# Changing a minibinder against the MRCK gamma PH domain

The target is the PH domain of human serine/threonine-protein kinase MRCK gamma.

Target sequence: GTAYEGFLSVPRPSGVRRGWQRVFAALSDSRLLLFDAPDLRLSPPSGALLQVLDLRDPQFSATPVLASDVIHAQSRDLPRIFRVTTSQLAVPPTTCTVLLLAESEGERERWLQVLGELQR

Starting binder sequence: SEEDLRQLQEELRRLVGIARNGRLSAYSEEELHEMLRDLRREAERVARNPRLRKYVETIYDIIDVVNAYMRIMRRMRREARQ

The two are predicted to dock like this:
């Protein structure tokens, strides 16, 4: 099974409407998998794997953000945002930074705690 | 050879693209199991070639992602039916 999972949001891709899009995030095999979040009230749910983040990378970090770290975030959202920097699955692997918006400040702290335990 | 290395790199980029761009959903569970068997066979072949060996980890990364995808999708589909 997964070590931890839940819904988060990521910034919408460039060239699309500004804002956040909901993802389902799962920790599995020391990887953070981000799926396009299906509406579970619909049948069947669709889930497209969008990103695979390798948390075994020595450069892996997960941290809260400052306002200067996020240009488009509303100030009320800052306590719910965290940042993950690590390698993503690619050939060759590439370093990326992903901004993640939790549903509450408490949920962000839960994610940071879980991710911190994986950092060795 | 140089051609073997380039062909492996292209194949791995293609597979990574499939895994990361939501295209695993286009495959049946049977097809995904066949993909996994092929990947395991490929990992053994690549491991025996010193020039290709550095890509073994990438192959196992793809294997792990496909397995995780199937596990999570089965669970999500099961929960949606309840």
């Amino acid at each position: 099974g997964t070590a931890y999972e839940g819904f988060l949001s990521v910034p919408r891709p460039s060239g699309v409407r500004r804002g956040w899009q909901r993802v389902f995030a799962a920790l599995s095999d020391s990887r953070l998998l981000l799926f396009d979040a299906p509406d579970l009230r619909l049948s069947p749910p669709s889930g497209a794997l969008l990103q695979v983040l390798d948390l075994r990378d020595p450069q892996f970090s997960a941290t809260p953000v400052l306002a200067s770290d996020v240009i488009h975030a509303q100030s009320r959202d800052l306590p719910r945002i965290f940042r993950v920097t690590t390698s993503q699955l690619a050939v060759p692997p590439t370093t990326c930074t992903v901004l993640l918006l939790a549903e509450s400040e408490g949920e962000r702290e839960r994610w940071l705690q879980v991710l911190g335990e994986l950092q060795r | 050879s140089e051609e073997d290395l380039r062909q492996l790199q292209e194949e791995l980029r293609r597979l990574v693209g499939i895994a990361r761009n939501g295209r695993l959903s286009a495959y049946s569970e049977e097809e995904l199991h066949e993909m996994l068997r092929d990947l395991r066979r490929e990992a053994e072949r690549v491991a025996r070639n010193p020039r290709l060996r550095k890509y073994v980890e990438t192959i196992y990364d793809i294997i792990d992602v496909v397995n995780a995808y199937m596990r999570i999708m089965r669970r999500m589909r099961r929960e949606a039916r309840q």

All structures and outcomes here are computed predictions rather than measurements, and real binding may differ.

## Candidate 1: N21L

What happens when Asn21, in the binder's first helix, becomes leucine?

Prediction: The change is predicted to be harmful, so the starting design remains the current lead. Both side chains only graze target Leu49, and binder Ile72 loses its contact with target Thr2. Leucine may add hydrophobic surface with nowhere to bury it.

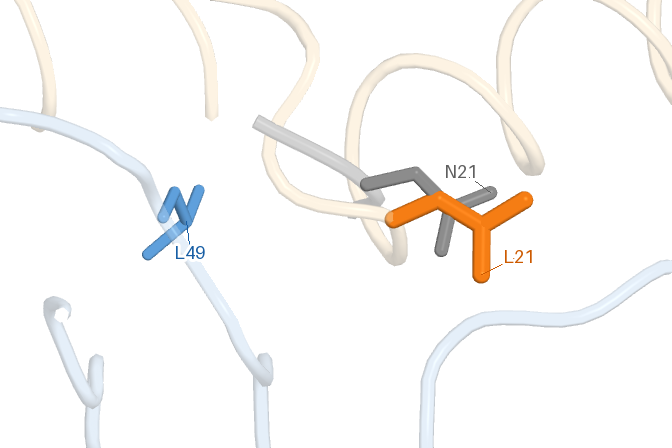
N21L beside target Leu49, with the old side chain in gray, the new one in orange and the target in blue. Only one of the repeated predictions is pictured each time, with dashes for its possible hydrogen bonds; a bond that most other predictions lack is treated as absent in the text.

## Candidate 2: V16Y and R20Q

How does the first helix fare with tyrosine for Val16 and glutamine for Arg20?

Prediction: This candidate is inferior by the score and is dropped. Tyr16 rests against target Leu89, as valine did. Arg20 packed against target Gln88 and Leu89, hydrogen bonding to the former and to the backbone of the latter, whereas the shorter Gln20 only brushes them. That loss may matter, although the bulk of tyrosine could also be responsible.

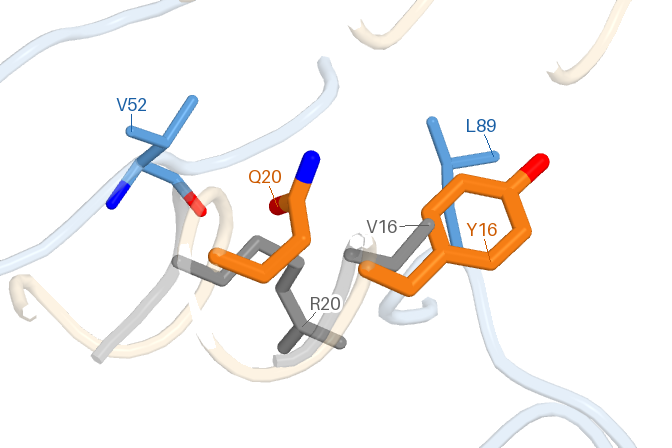
R20Q and V16Y near target Val52 and Leu89, with the old binder laid onto the new pose.

## Candidate 3: R13K

What follows from exchanging Arg13, in the first helix, for lysine?

Prediction: The exchange is predicted to be harmless but brings no gain, so the current lead stays. Lysine keeps the packing against target Val91 and gives up the hydrogen bond to its backbone, which suggests that this bond is dispensable.

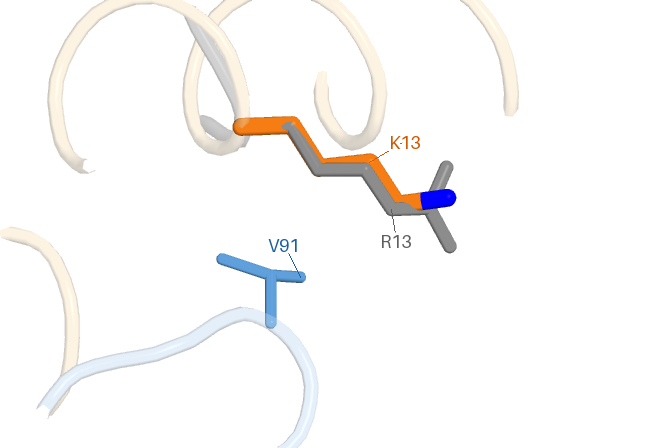
R13K next to target Val91.

## Candidate 4: N21M and R75Y

What if binder Asn21 becomes methionine while Arg75, in the third helix, becomes tyrosine?

Prediction: Together the changes are predicted to be harmful, and neither is kept. Met21 stays at the fringe of target Leu49. Position 75 trades a salt bridge with target Glu5 for packing against Phe24, and binder Arg71 loses its salt bridge to target Asp29. The aromatic contact may not repay the lost charge pairing, but neither change is tested alone.

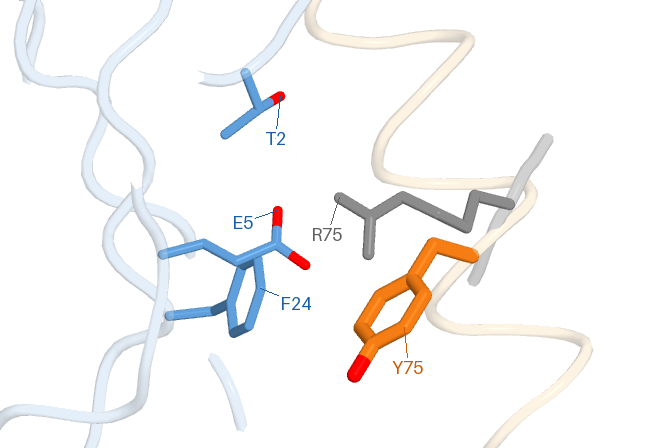
R75Y with target Thr2, Glu5 and Phe24.

## Candidate 5: R20M and V65S

How does the binder respond to methionine at 20 and serine in place of third-helix Val65?

Prediction: By the score, the result is far inferior to the current lead, which stands. Met20 lies against target Val52, Gln88 and Leu89 and forms a backbone hydrogen bond with Val52, but arginine's hydrogen bonds are gone. Ser65 bonds to target Arg31 instead of packing against Val52. The backbone link from binder Gly22 to target Leu49 also disappears, leaving several possible causes.

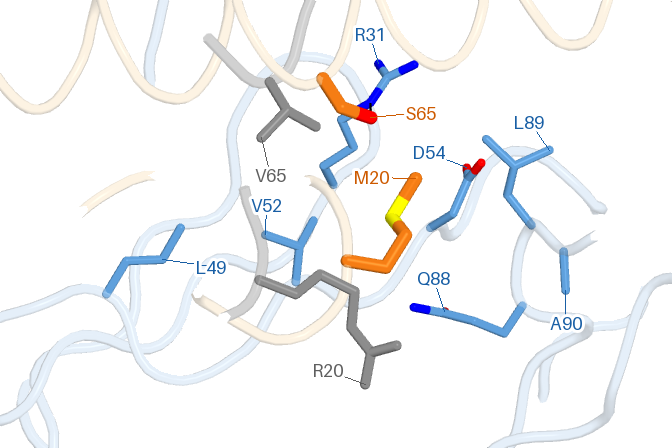
R20M and V65S among target residues including Arg31, Val52, Gln88 and Leu89.

## Candidate 6: T58Y and M76W

What do aromatic side chains do in place of Thr58 and Met76 on the third helix?

Prediction: The pair is predicted to be helpful, and this candidate becomes the current lead. Thr58 scarcely reached target Val91, while Tyr58 packs against Val91 and Pro93. Met76 touched target Pro38 and Leu40, while Trp76 spreads over Phe24, Phe35, Pro38, Pro45 and Gly47. Broad rings plausibly cover these nonpolar patches better, though the gain cannot be assigned to either one.

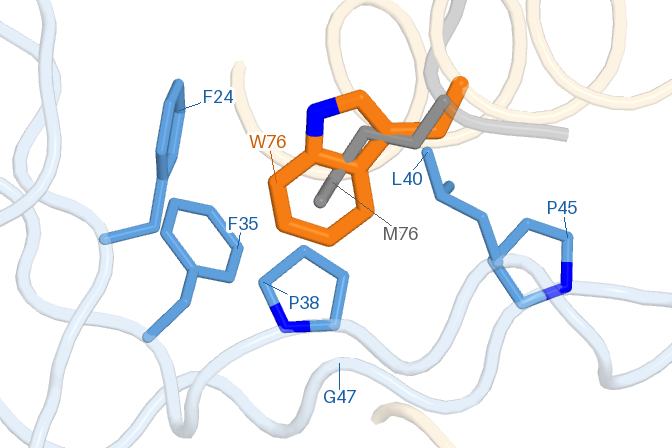
M76W with target Phe24, Phe35, Pro38, Leu40, Pro45 and Gly47.

## Candidate 7: Y58Q and R71N

What is the effect of amide side chains at binder positions 58 and 71?

Prediction: The combination is inferior by the score and is set aside. Gln58 only skims target Ala90 and Val91, losing the ring's packing. Asn71 makes no lasting contact, whereas arginine hydrogen bonded to target Ser28 and paired with Asp29. Either loss could contribute.

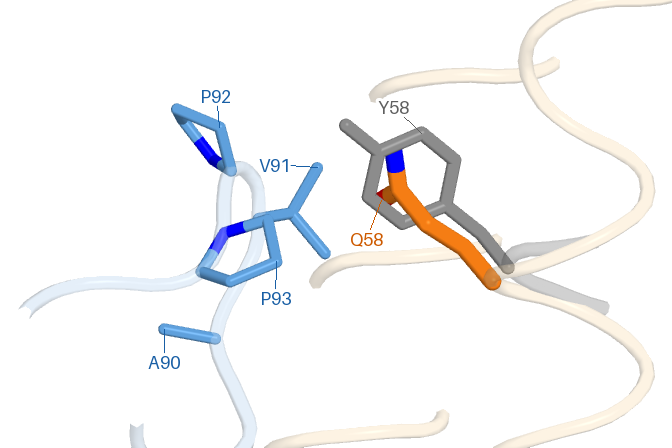
Y58Q beside the target loop from Ala90 to Pro93.

## Candidate 8: S25A

What comes of turning Ser25, in a binder loop, into alanine?

Prediction: This candidate is superior by the score and becomes the current lead, adding S25A to T58Y and M76W. Serine lightly touched target Gly47, and alanine does little more at Ser46 and Gly47. Binder Trp76 loses its contact with target Pro38. The contacts do not explain the improvement.

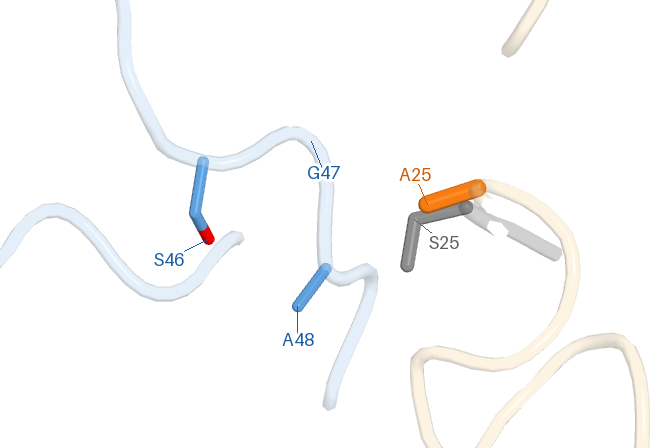
S25A near target Ser46, Gly47 and Ala48.

## Candidate 9: V65S

How does serine at binder position 65 fare on its own?

Prediction: It is predicted to be very harmful, so valine stays. Packing against target Val52 again gives way to a hydrogen bond with Arg31. Elsewhere, binder Val16 leaves target Leu89, and binder Arg20 loses its bond to target Gln88. A small polar group seems a poor substitute for this hydrophobic contact, and V65S could account for much of candidate 5's decline.

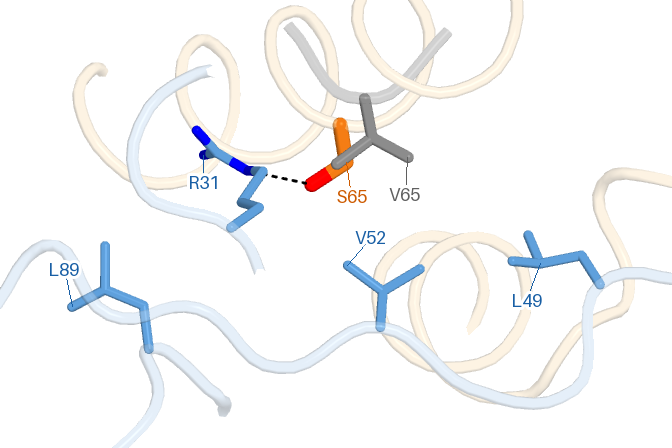
V65S with target Arg31, Leu49, Val52 and Leu89.

## Candidate 10: D61N and R71K

What happens when the third helix carries asparagine for Asp61 and lysine for Arg71?

Prediction: The design is far inferior by the score and is discarded. Asp61 formed salt bridges with target Arg31 and Arg56, which asparagine, similar in shape but neutral, hardly engages. Lys71 keeps its charge yet holds neither target Ser28 nor Asp29. Removing the acid from between two arginines is a likely cause, though it is not isolated here.

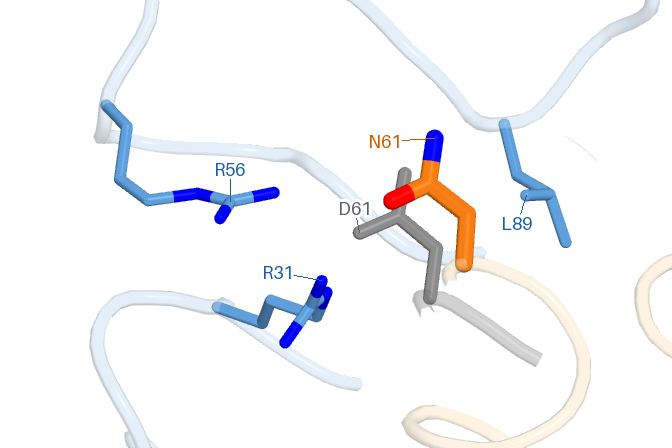
D61N with target Arg31, Arg56 and Leu89.

## Candidate 11: L24A

What if the binder's loop residue Leu24 is shortened to alanine?

Prediction: Shortening it is predicted to be harmful, and the current lead holds. Leucine had only a glancing contact with target Leu49, as alanine does with Ala48. Yet the binder shifts on the target, its Val16 leaving target Leu89 and its Arg20 losing the hydrogen bonds to that loop. Leu24 may help position the binder despite its slight direct contact.

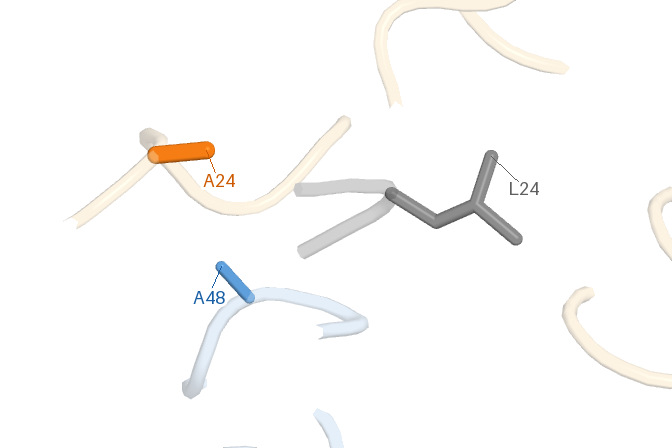
L24A near target Ala48, with the old binder superimposed on the new pose.

## Candidate 12: A19E and D61G

How do glutamate for first-helix Ala19 and glycine for Asp61 affect the design?

Prediction: These changes are predicted to be very harmful and are not carried forward. Glu19 lacks even alanine's faint contact with target Leu49 and Leu89. Gly61 cannot form salt bridges with target Arg31 and Arg56, and glycine tends to destabilize helices. The binder moves, and its Arg13 leaves target Val91. Another steep decline without Asp61 points to that charge, although Glu19 may share the responsibility.

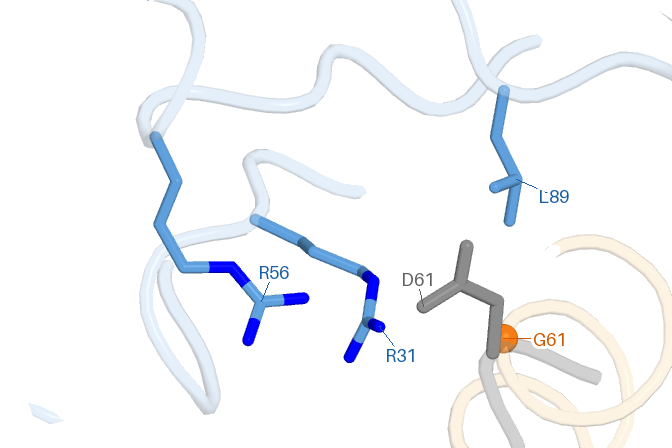
D61G with target Arg31, Arg56 and Leu89.

## Candidate 13: Q9R and R20T

What results from arginine for Gln9 and threonine for Arg20 in the first helix?

Prediction: The score leaves this candidate about level with the current lead, which is retained. Arg9 just reaches target Val91, where glutamine had no stable contact. Thr20 lacks arginine's hydrogen bonds but packs against target Val52 and Leu89. Those bonds therefore look replaceable, at least in this pairing, and may not alone explain candidate 2.

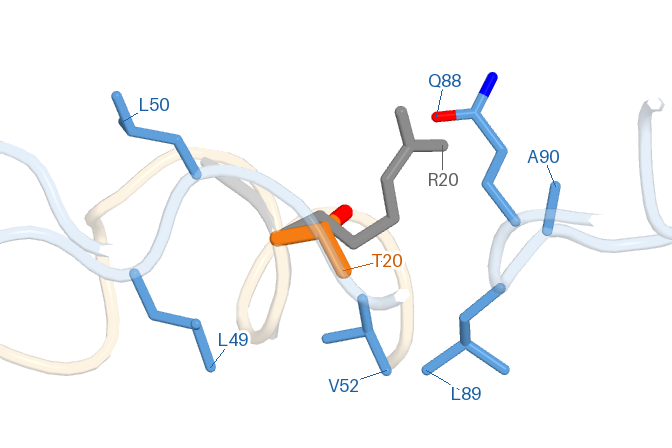
R20T among target residues including Val52, Gln88 and Leu89.

## Candidate 14: L12F

What does phenylalanine do in place of first-helix Leu12?

Prediction: It makes the design inferior by the score, so leucine stays. Both residues merely brush target Val91. However, binder Arg13 loses its hydrogen bond to the Val91 backbone, and binder Tyr58 stops packing against that residue. The larger ring may disturb its neighbors without adding a useful contact.

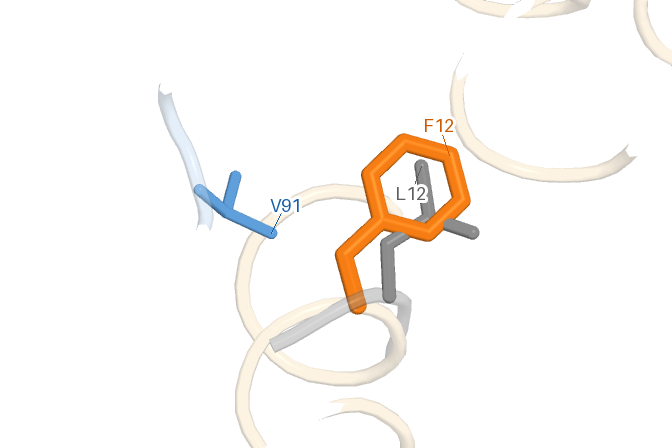
L12F beside target Val91.

## Candidate 15: R71Q

How does the binder fare when only Arg71 changes, this time to glutamine?

Prediction: The change is predicted to be harmless, with no advantage, and is not adopted. A hydrogen bond to the backbone of target Gly1 replaces the links to Ser28 and Asp29. Arginine thus seems optional here, which hints that positions 58 and 61 mattered more in candidates 7 and 10.

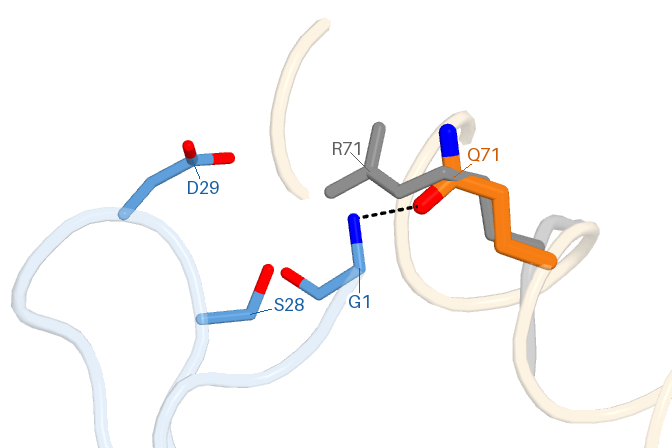
R71Q with target Gly1, Ser28 and Asp29.

## Candidate 16: L24K and A80P

What happens with lysine for loop residue Leu24 and proline for Ala80, near the end of the third helix?

Prediction: The pair is predicted to be harmful and is not kept. Lys24 grazes target Ala48 instead of Leu49, and Pro80 loses alanine's light touch on target Pro44. The binder shifts, separating its Arg20 from target Leu89 and breaking the bond between its Gly22 and target Leu49. This echoes L24A, although proline could also disrupt the helix end.

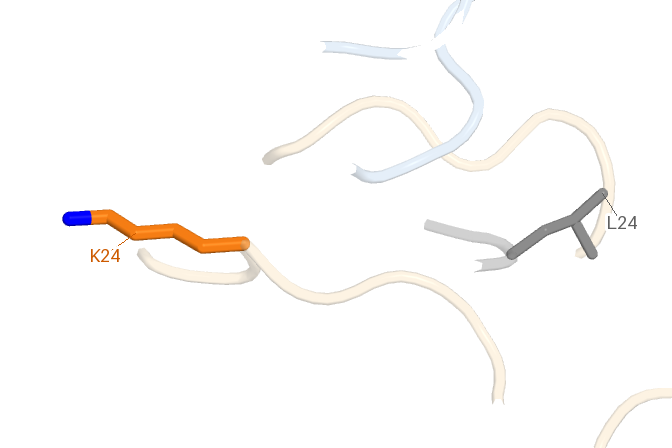
L24K, with the old binder overlaid on the new pose and no target residue close enough to draw.

## The final design

The best design is candidate 8, carrying S25A, T58Y and M76W. It is far superior to the start by the score, and its interface is predicted with confidence.

Final binder sequence: SEEDLRQLQEELRRLVGIARNGRLAAYSEEELHEMLRDLRREAERVARNPRLRKYVEYIYDIIDVVNAYMRIMRRWRREARQ

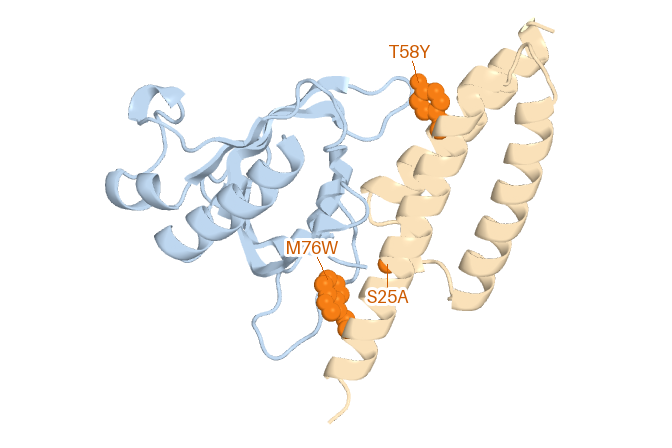
The whole final complex, with the target pale blue, the binder pale orange and the side chains that differ from the start as orange spheres.

## What this target wants from a binder

The predictions favor a third helix that combines hydrophobic packing with matched charges. The clearest preferences are a nonpolar side chain at binder position 65, against target Val52, and, judging from paired changes, an acid at 61, facing target Arg31 and Arg56. Aromatic residues are favored as a pair at 58, over target Val91 and Pro93, and at 76, over target Phe24 and Pro45.

Binder Tyr69, Ile72 and Met73 gather around target Phe35, while binder Asp64 and Arg75 pair with target Arg31 and Glu5, respectively, although none of these is tested alone. The first helix meets the target loop from Gln88 to Val91 through Arg13, Val16 and Arg20. In the binder's own loop, Gly22 bonds to the backbone of target Leu49, and leucine at 24 and alanine at 25 are favored despite little direct contact.

The modelled binder tolerates lysine at 13, glutamine at 71, and threonine at 20 alongside Arg9. The predictions argue against serine at 65, losing the charge at 61, replacing Leu24, and placing phenylalanine at 12 or leucine at 21, where neither finds more of the target to cover.